Biochemist: The target is an antibiotic biosynthesis monooxygenase from Actinomycetes, possibly one domain of it: MPHVLVHQRISEFRRWKEVFDRLGPARAAASCRSTAVFRNREDLHEVVVLFDFDDLARARQHMGSAELRQAWQDAGVTDPGTRSVLDAVEARR

The starting nanobody, numbered sequentially along its chain, is: QLQLVESGGGLVQAGGSMRLSCAASRNIDGYLVGWHRQAPGKQRELVAKIFFGNTKYADSVKGRFTISRDNTKNTVYLQMNSLKVEDTAVYYCAARDWFGDDTYWGQGTQVTVSS

Co-folded model of the target and the binder:
Amino acid sequence: MPHVLVHQRISEFRRWKEVFDRLGPARAAASCRSTAVFRNREDLHEVVVLFDFDDLARARQHMGSAELRQAWQDAGVTDPGTRSVLDAVEARR
Amino acid sequence: QLQLVESGGGLVQAGGSMRLSCAASRNIDGYLVGWHRQAPGKQRELVAKIFFGNTKYADSVKGRFTISRDNTKNTVYLQMNSLKVEDTAVYYCAARDWFGDDTYWGQGTQVTVSS
Repeated sequence: MPHVLVHQRISEFRRWKEVFDRLGPARAAASCRSTAVFRNREDLHEVVVLFDFDDLARARQHMGSAELRQAWQDAGVTDPGTRSVLDAVEARR
Repeated sequence: QLQLVESGGGLVQAGGSMRLSCAASRNIDGYLVGWHRQAPGKQRELVAKIFFGNTKYADSVKGRFTISRDNTKNTVYLQMNSLKVEDTAVYYCAARDWFGDDTYWGQGTQVTVSS
């Protein structure tokens, strides 16, 4: 299952998180099954998100939408950062 | 499939001003767009970048250079004031969309600052 790991820079976490949460249904429609959200303890303007998508083509279509681009501006994303597409190799319990 | 074309470079005396333009072949709203420069024998370095209304500058150009964009013309500008001989370089425009891995580069425009 493909995962997407994103590092972004943001102006303020509360503002970002409100928009992020509102986009939950849109992510689900794009095949996102779960998210894990992290903050960098040493740089509070950095967020890290691990997304679990079933379908990267639908994820890419969602990520290219005008509505999402506007949402990220509203969320105060100051630098889109980096994105990695990952395949799971091993998960231990 | 994004094409970027820089213009506005040339010869200018130290202390002078110059404005570079980066014209995109299509809408670049939502792209991270930056100006980089490469002096002879040096590595290419970031000069300024813009993402929506957020700008960031290299320390060497803060207060002298201003990056801006006009989305109606799909164009990003670099206003360069108080130019120094050490600003002499080929200036490149680069753009990366929010989701994509690819960075699109222009061919560059020469800026030469004479003393």

Structural biologist: The structures and binding outcomes here are all computer predictions, not measurements.

Biochemist: The first mutant is N54->Y, in the binder's CDR2. The asparagine hydrogen-bonds to the backbone of target V77 and rests against T78. Would the change hurt how this binder sticks?

Structural biologist: No, it's predicted to have no real effect, so the starting design remains our reference. Tyrosine lies along target G76, V77 and T78, but the hydrogen bond goes, as does a salt bridge from binder D101 to target R83. The gains and losses may cancel.

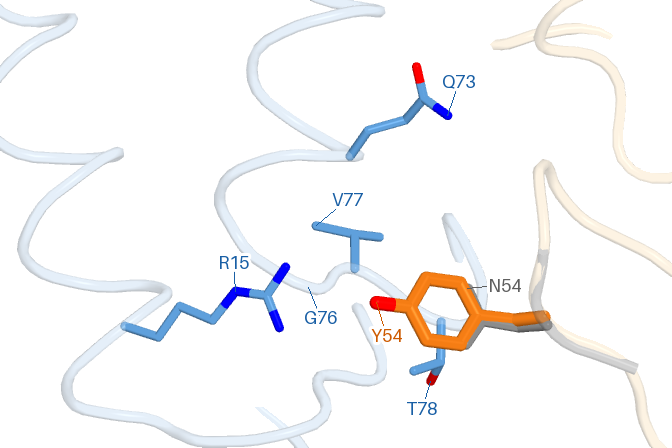
N54->Y beside target R15, Q73, G76, V77 and T78, with the old side chain gray, the new one orange and target residues blue. These views use one predicted model apiece and draw its polar contacts as dashes; the text counts only contacts that most of the models share.

Biochemist: D101, in CDR3, has that salt bridge to target R83. Up, down, or flat: binding after D101->E?

Structural biologist: Flat, by prediction, and the change isn't kept. Glutamate preserves the bridge and also leans on the arginine, so its extra carbon seems tolerated without adding much.

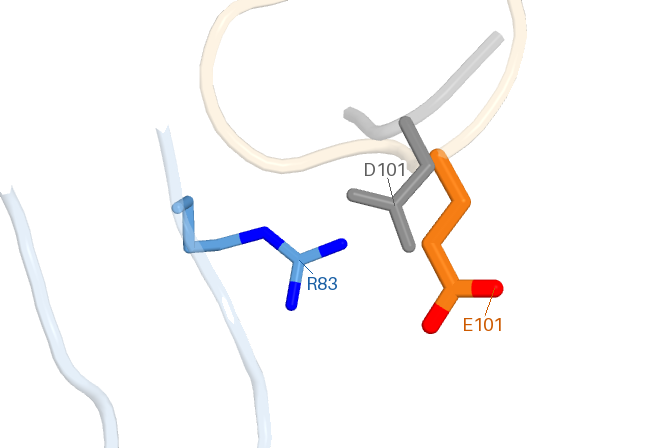
D101->E beside target R83.

Biochemist: Next come L32->Y, F51->Y and N54->Q together. Binder L32, in CDR1, touches target P80. In CDR2, F51 covers target V77 through P80, and N54 meets target V77 and T78. Is the set expected to enhance or reduce affinity?

Structural biologist: Expected to reduce it, so the reference stands. The mutant can't be placed reliably on the target. Two added hydroxyls might crowd the snug patch around target P80, but no single change can be blamed.

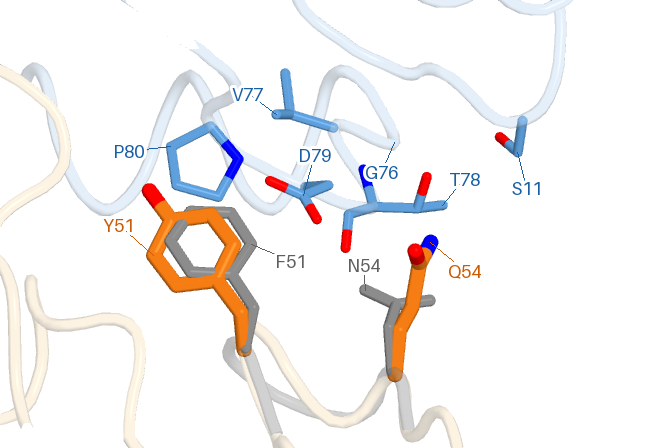
F51->Y and N54->Q laid onto the reference pose, near target S11 and G76 through P80.

Biochemist: G30, in CDR1, has no lasting contact with the target. Would G30->A hurt binding?

Structural biologist: No, the prediction is about the same, and glycine stays. Alanine makes no lasting contact either, though binder W98 now touches target R83. There appears to be room for a methyl group but little for it to do.

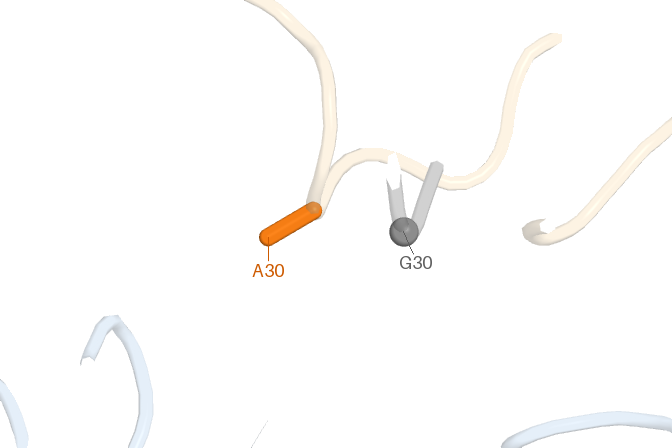
G30->A, with no target residue near enough to draw.

Biochemist: Back to the binder's F51, whose ring lies across target V77, T78, D79 and P80. Up, down, or flat after F51->R?

Structural biologist: Far down in predicted binding, so it's dropped. No dependable bound arrangement emerges. Arginine could in principle pair with target D79, but a flexible, charged chain is probably a poor substitute for a flat, nonpolar face against this loop.

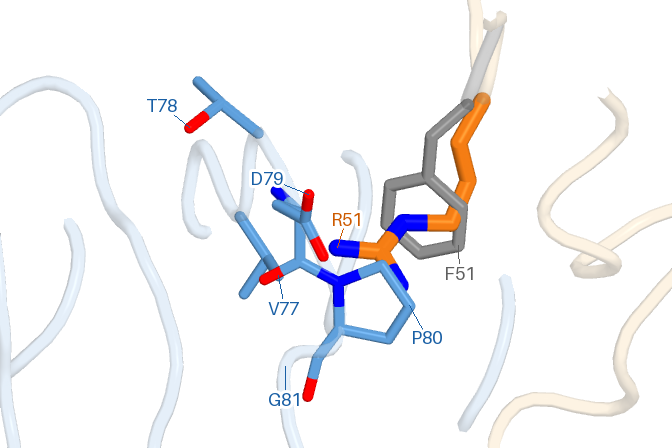
F51->R laid onto the reference pose, with target V77 through G81.

Biochemist: And F51->L, against those same four target residues? Is that expected to be affinity-enhancing or affinity-reducing?

Structural biologist: Expected to be reducing, and phenylalanine stays. Again the placement is uncertain. Leucine is nonpolar but smaller and branched, which suggests that the ring's size and shape matter as well as its greasiness.

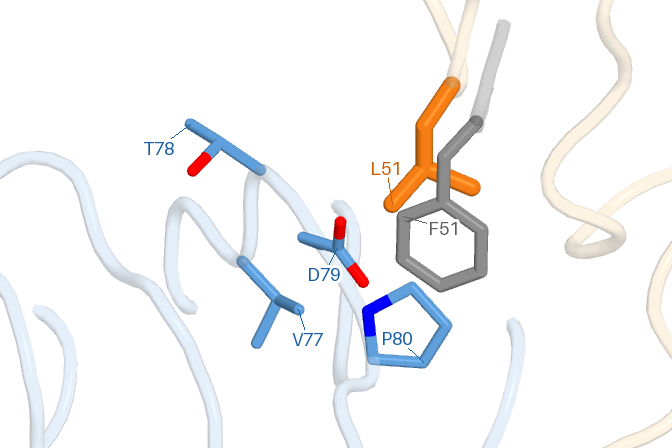
F51->L with target V77, T78, D79 and P80.

Biochemist: Now N54->Y is combined with G100->S and D101->N in CDR3. Beforehand, N54 contacts target V77 and T78, G100 grazes target R60 and R83, and D101 pairs with target R83. Would these hurt how the binder sticks?

Structural biologist: No, they're predicted to help, actually, and this mutant becomes the reference. Y54 spans target G76 through T78, S100 brushes target R83, and N101 hydrogen-bonds to that arginine's backbone. Binder D97 gains a salt bridge to target R69, and binder W98 picks up target T82 and R83, while binder F99 stops packing against the latter. Since N54->Y alone is neutral, the CDR3 changes probably contribute, though this mutant can't separate them.

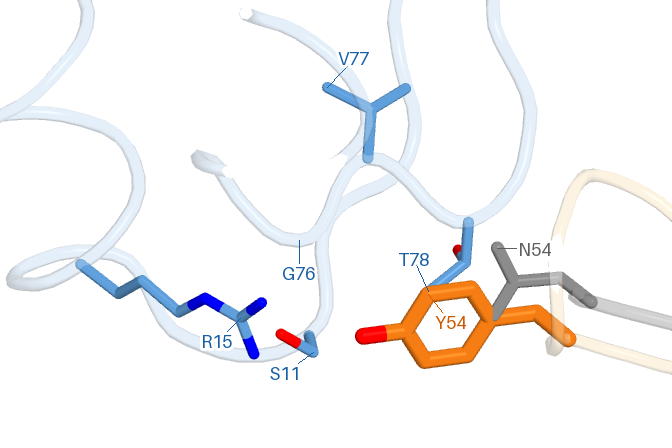
N54->Y with target S11, R15, G76, V77 and T78.

Biochemist: So D97, in CDR3, now pairs with target R69. Up, down, or flat after D97->L?

Structural biologist: Sharply down, the prediction says, and it isn't kept. There's no trustworthy pose to inspect. Leucine can't form the salt bridge, but that needn't be the cause, as it may instead disturb the loop's shape next to binder W98.

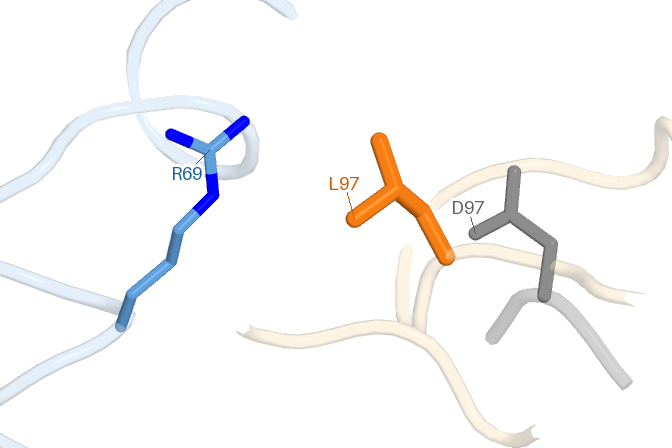
D97->L beside target R69.

Biochemist: In the same loop, F99 sits against target R60, M63 and G64, and its backbone hydrogen-bonds to target R83. Should we expect F99->Y to enhance or reduce affinity?

Structural biologist: It's expected to enhance it, and tyrosine joins the reference. It keeps all those contacts, while binder W98 gains one with target L68. The hydroxyl has no evident partner, so a subtle resettling of the loop is only a guess at the reason.

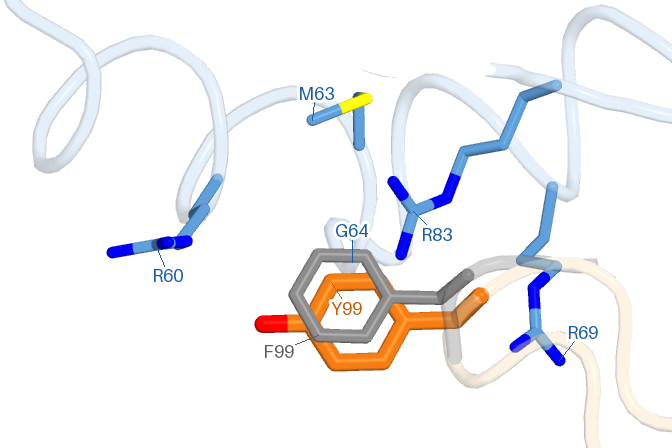
F99->Y with target R60, M63, G64, R69 and R83.

Biochemist: The binder's S100 only brushes target R83. Would going back with S100->G hurt?

Structural biologist: Yes, it's predicted to hurt a lot, so serine stays. Glycine makes the same glancing contact, but binder W98 loses target L68. This isolates serine's value in the present reference, and I'd infer that glycine leaves CDR3 too flexible.

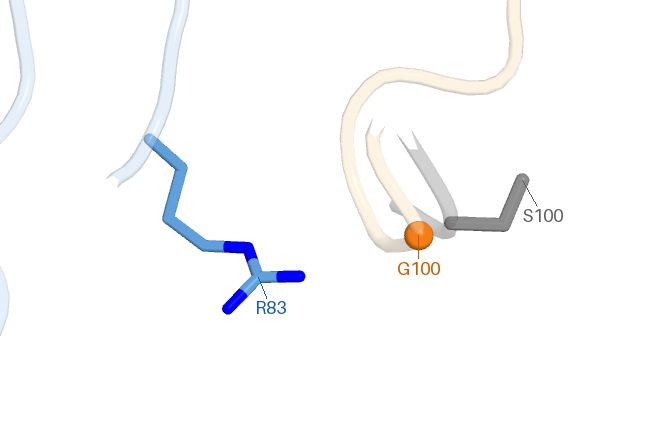
S100->G beside target R83.

Biochemist: K49, in CDR2, forms a salt bridge with target D79. Up, down, or flat: binding after K49->E?

Structural biologist: Down, with a large predicted loss, and lysine is retained. The mutant finds no convincing position on the target. Reversing the charge would put two carboxylates together, probably turning attraction into repulsion.

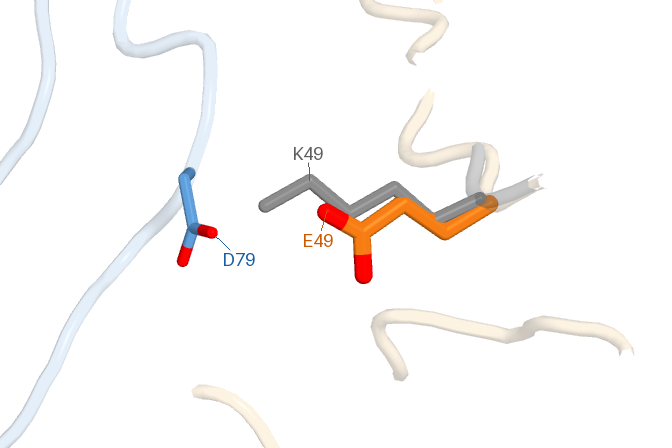
K49->E laid onto the reference pose, beside target D79.

Biochemist: In the current reference, binder D97 no longer holds a consistent target contact. Is D97->P expected to be enhancing or reducing?

Structural biologist: Expected to be enhancing, and it's carried forward. Proline has no stable contact either, but other contacts rearrange. Binder D29 pairs with target R69. Binder W98 gains target G64 and R69, giving up target V6 and a hydrogen bond to the backbone of target P80, and binder F51 loses target W72. Proline restricts the backbone and may favor a useful loop shape that leucine doesn't. An acid here is evidently dispensable.

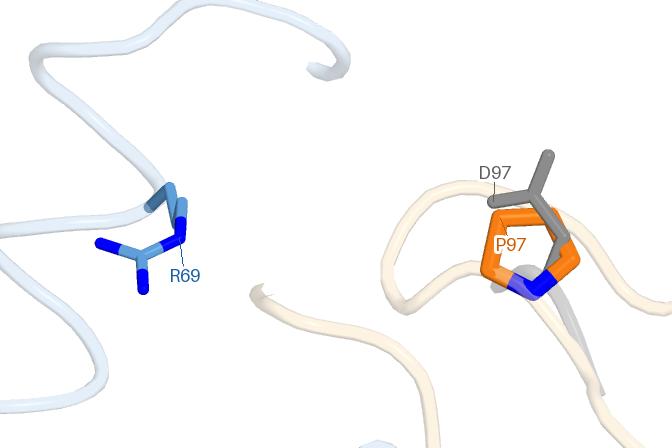
D97->P beside target R69.

Biochemist: Binder N101 rests on target T82 and hydrogen-bonds to the backbone of target R83. Would N101->L weaken the binder's hold?

Structural biologist: Yes, severely, according to the prediction, so asparagine stays. Leucine contacts target R60, R83 and V85, and the binder shifts. Its D29 loses target R69, its F51 loses target D79, its F52 loses target W72, and its R96 approaches the like-charged target R83. New packing by binder W98 and Y99 doesn't compensate. Leucine's side chain can't hydrogen-bond, so a polar group here may help keep the interface aligned.

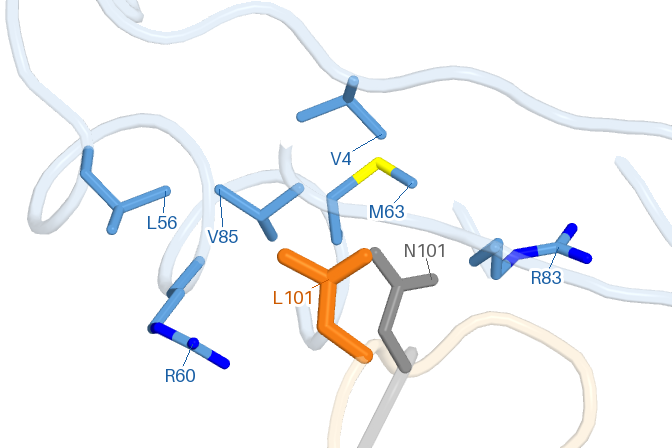
N101->L, with the earlier binder laid onto the new pose, among target V4, L56, R60, M63, R83 and V85.

Biochemist: R96, in CDR3, hydrogen-bonds to the backbone of target G81. Does binding go up, go down or stay flat with R96->E?

Structural biologist: Computed binding goes a long way down, and the reference is unchanged. Glutamate only skims target G81 and R83, although binder S100 and N101 add hydrogen bonds to that arginine. The original side chain probably donates its hydrogen bond to a backbone carbonyl, which the shorter, negatively charged glutamate can't do.

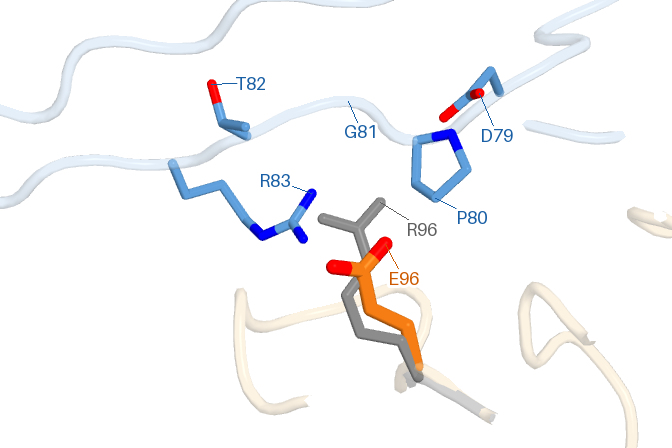
R96->E with target D79, P80, G81, T82 and R83.

Biochemist: In CDR1, G30 is now just within reach of target R69. Is G30->D expected to raise or lower affinity?

Structural biologist: Expected to do neither, so it isn't adopted. D30 lies against target R69 and forms a salt bridge, but binder D29 loses its own bridge to the same residue. Binder F52 also loses target W72, and binder K56 nears the positive target R9. It looks mostly like one salt bridge traded for another.

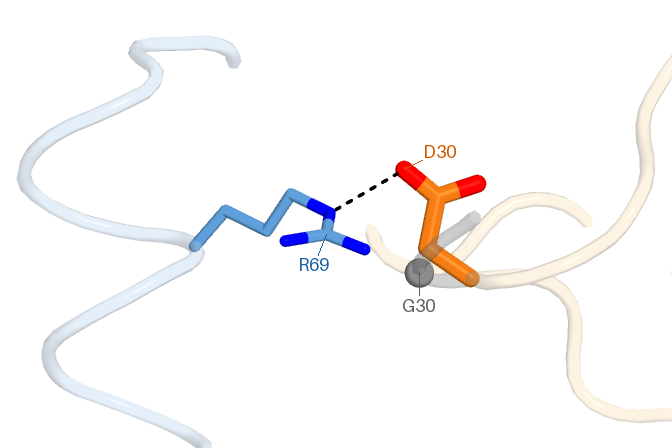
G30->D beside target R69.

Biochemist: The binder's Y54 lies along target G76, V77 and T78. Would Y54->L hurt how it sticks?

Structural biologist: Yes, it's predicted to hurt badly, and tyrosine stays. Of those three, leucine reaches only T78. Binder F52 also loses target W72, though CDR3 gains contacts with target P80 and R83. Asparagine offers a hydrogen bond here and tyrosine a broad face, so leucine may suffer from offering neither.

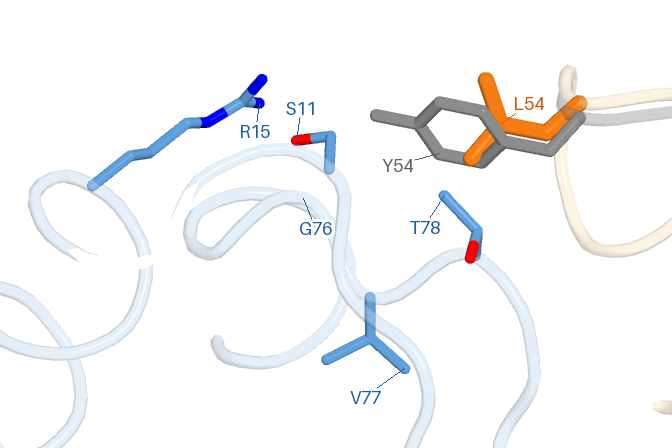
Y54->L with target S11, R15, G76, V77 and T78.

Biochemist: T103, in CDR3, makes no persistent target contact. Up, down, or flat after T103->Y?

Structural biologist: Up, in the prediction, and the change is kept. Tyrosine makes no persistent contact either. Binder R96 now leans on target P80, but also sits near the like charge of target R83. These contacts don't clearly explain the gain.

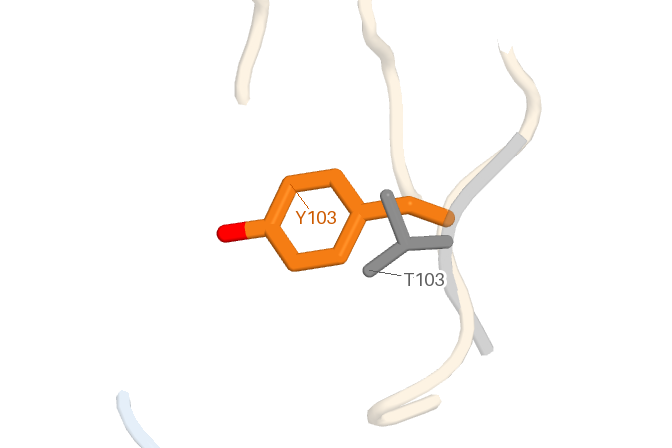
T103->Y, with no target residue near enough to draw.

Biochemist: Which design comes out best overall?

Structural biologist: That last mutant, which is predicted to bind far better than the start and has a confidently modelled interface. It carries N54->Y, D97->P, F99->Y, G100->S, D101->N and T103->Y, and reads: QLQLVESGGGLVQAGGSMRLSCAASRNIDGYLVGWHRQAPGKQRELVAKIFFGYTKYADSVKGRFTISRDNTKNTVYLQMNSLKVEDTAVYYCAARPWYSNDYYWGQGTQVTVSS

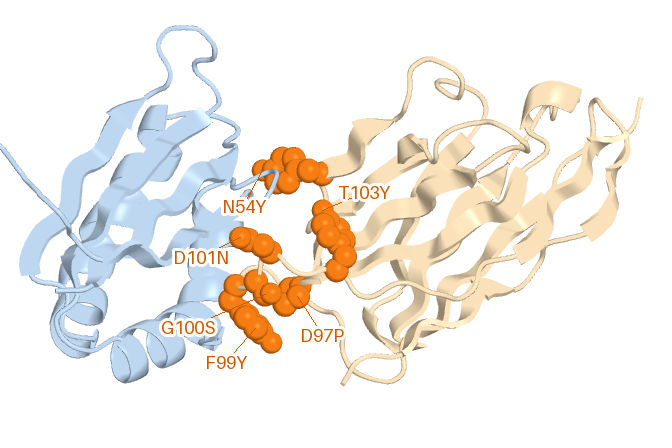
The whole final complex, with the target pale blue, the binder pale orange and side chains that differ from the start as orange spheres.

Biochemist: So what does this target want from a binder?

Structural biologist: The predictions favor covering its loop from G76 to P80 with aromatic rings, the binder's F51 and Y54, with binder L32 against the proline. They also favor specific polar partners: a positive K49 for target D79, and R96 and N101 for hydrogen bonds to the target backbone at G81 and R83.

On the helical side, binder W98 contacts target M63, G64, R69 and W72, and binder F52 covers target R69, W72 and Q73. Neither is varied, so their importance is inferred from contacts alone. Binder Y99 rests on target G64, and binder D29 supplies an acid for target R69, where a second acid adds no evident benefit. The predictions also prefer binder P97, S100 and Y103 despite little direct contact, perhaps because they shape CDR3.

Biochemist: And what should a designer avoid?

Structural biologist: The predictions disfavor reversing the charge at binder positions 49 and 96, arginine or leucine at 51, and a return to glycine at 100. Leucine also fares poorly at 54, 97 and 101, so a nonpolar side chain alone seems no substitute for a broad ring, a suitable loop shape or a well-placed hydrogen bond.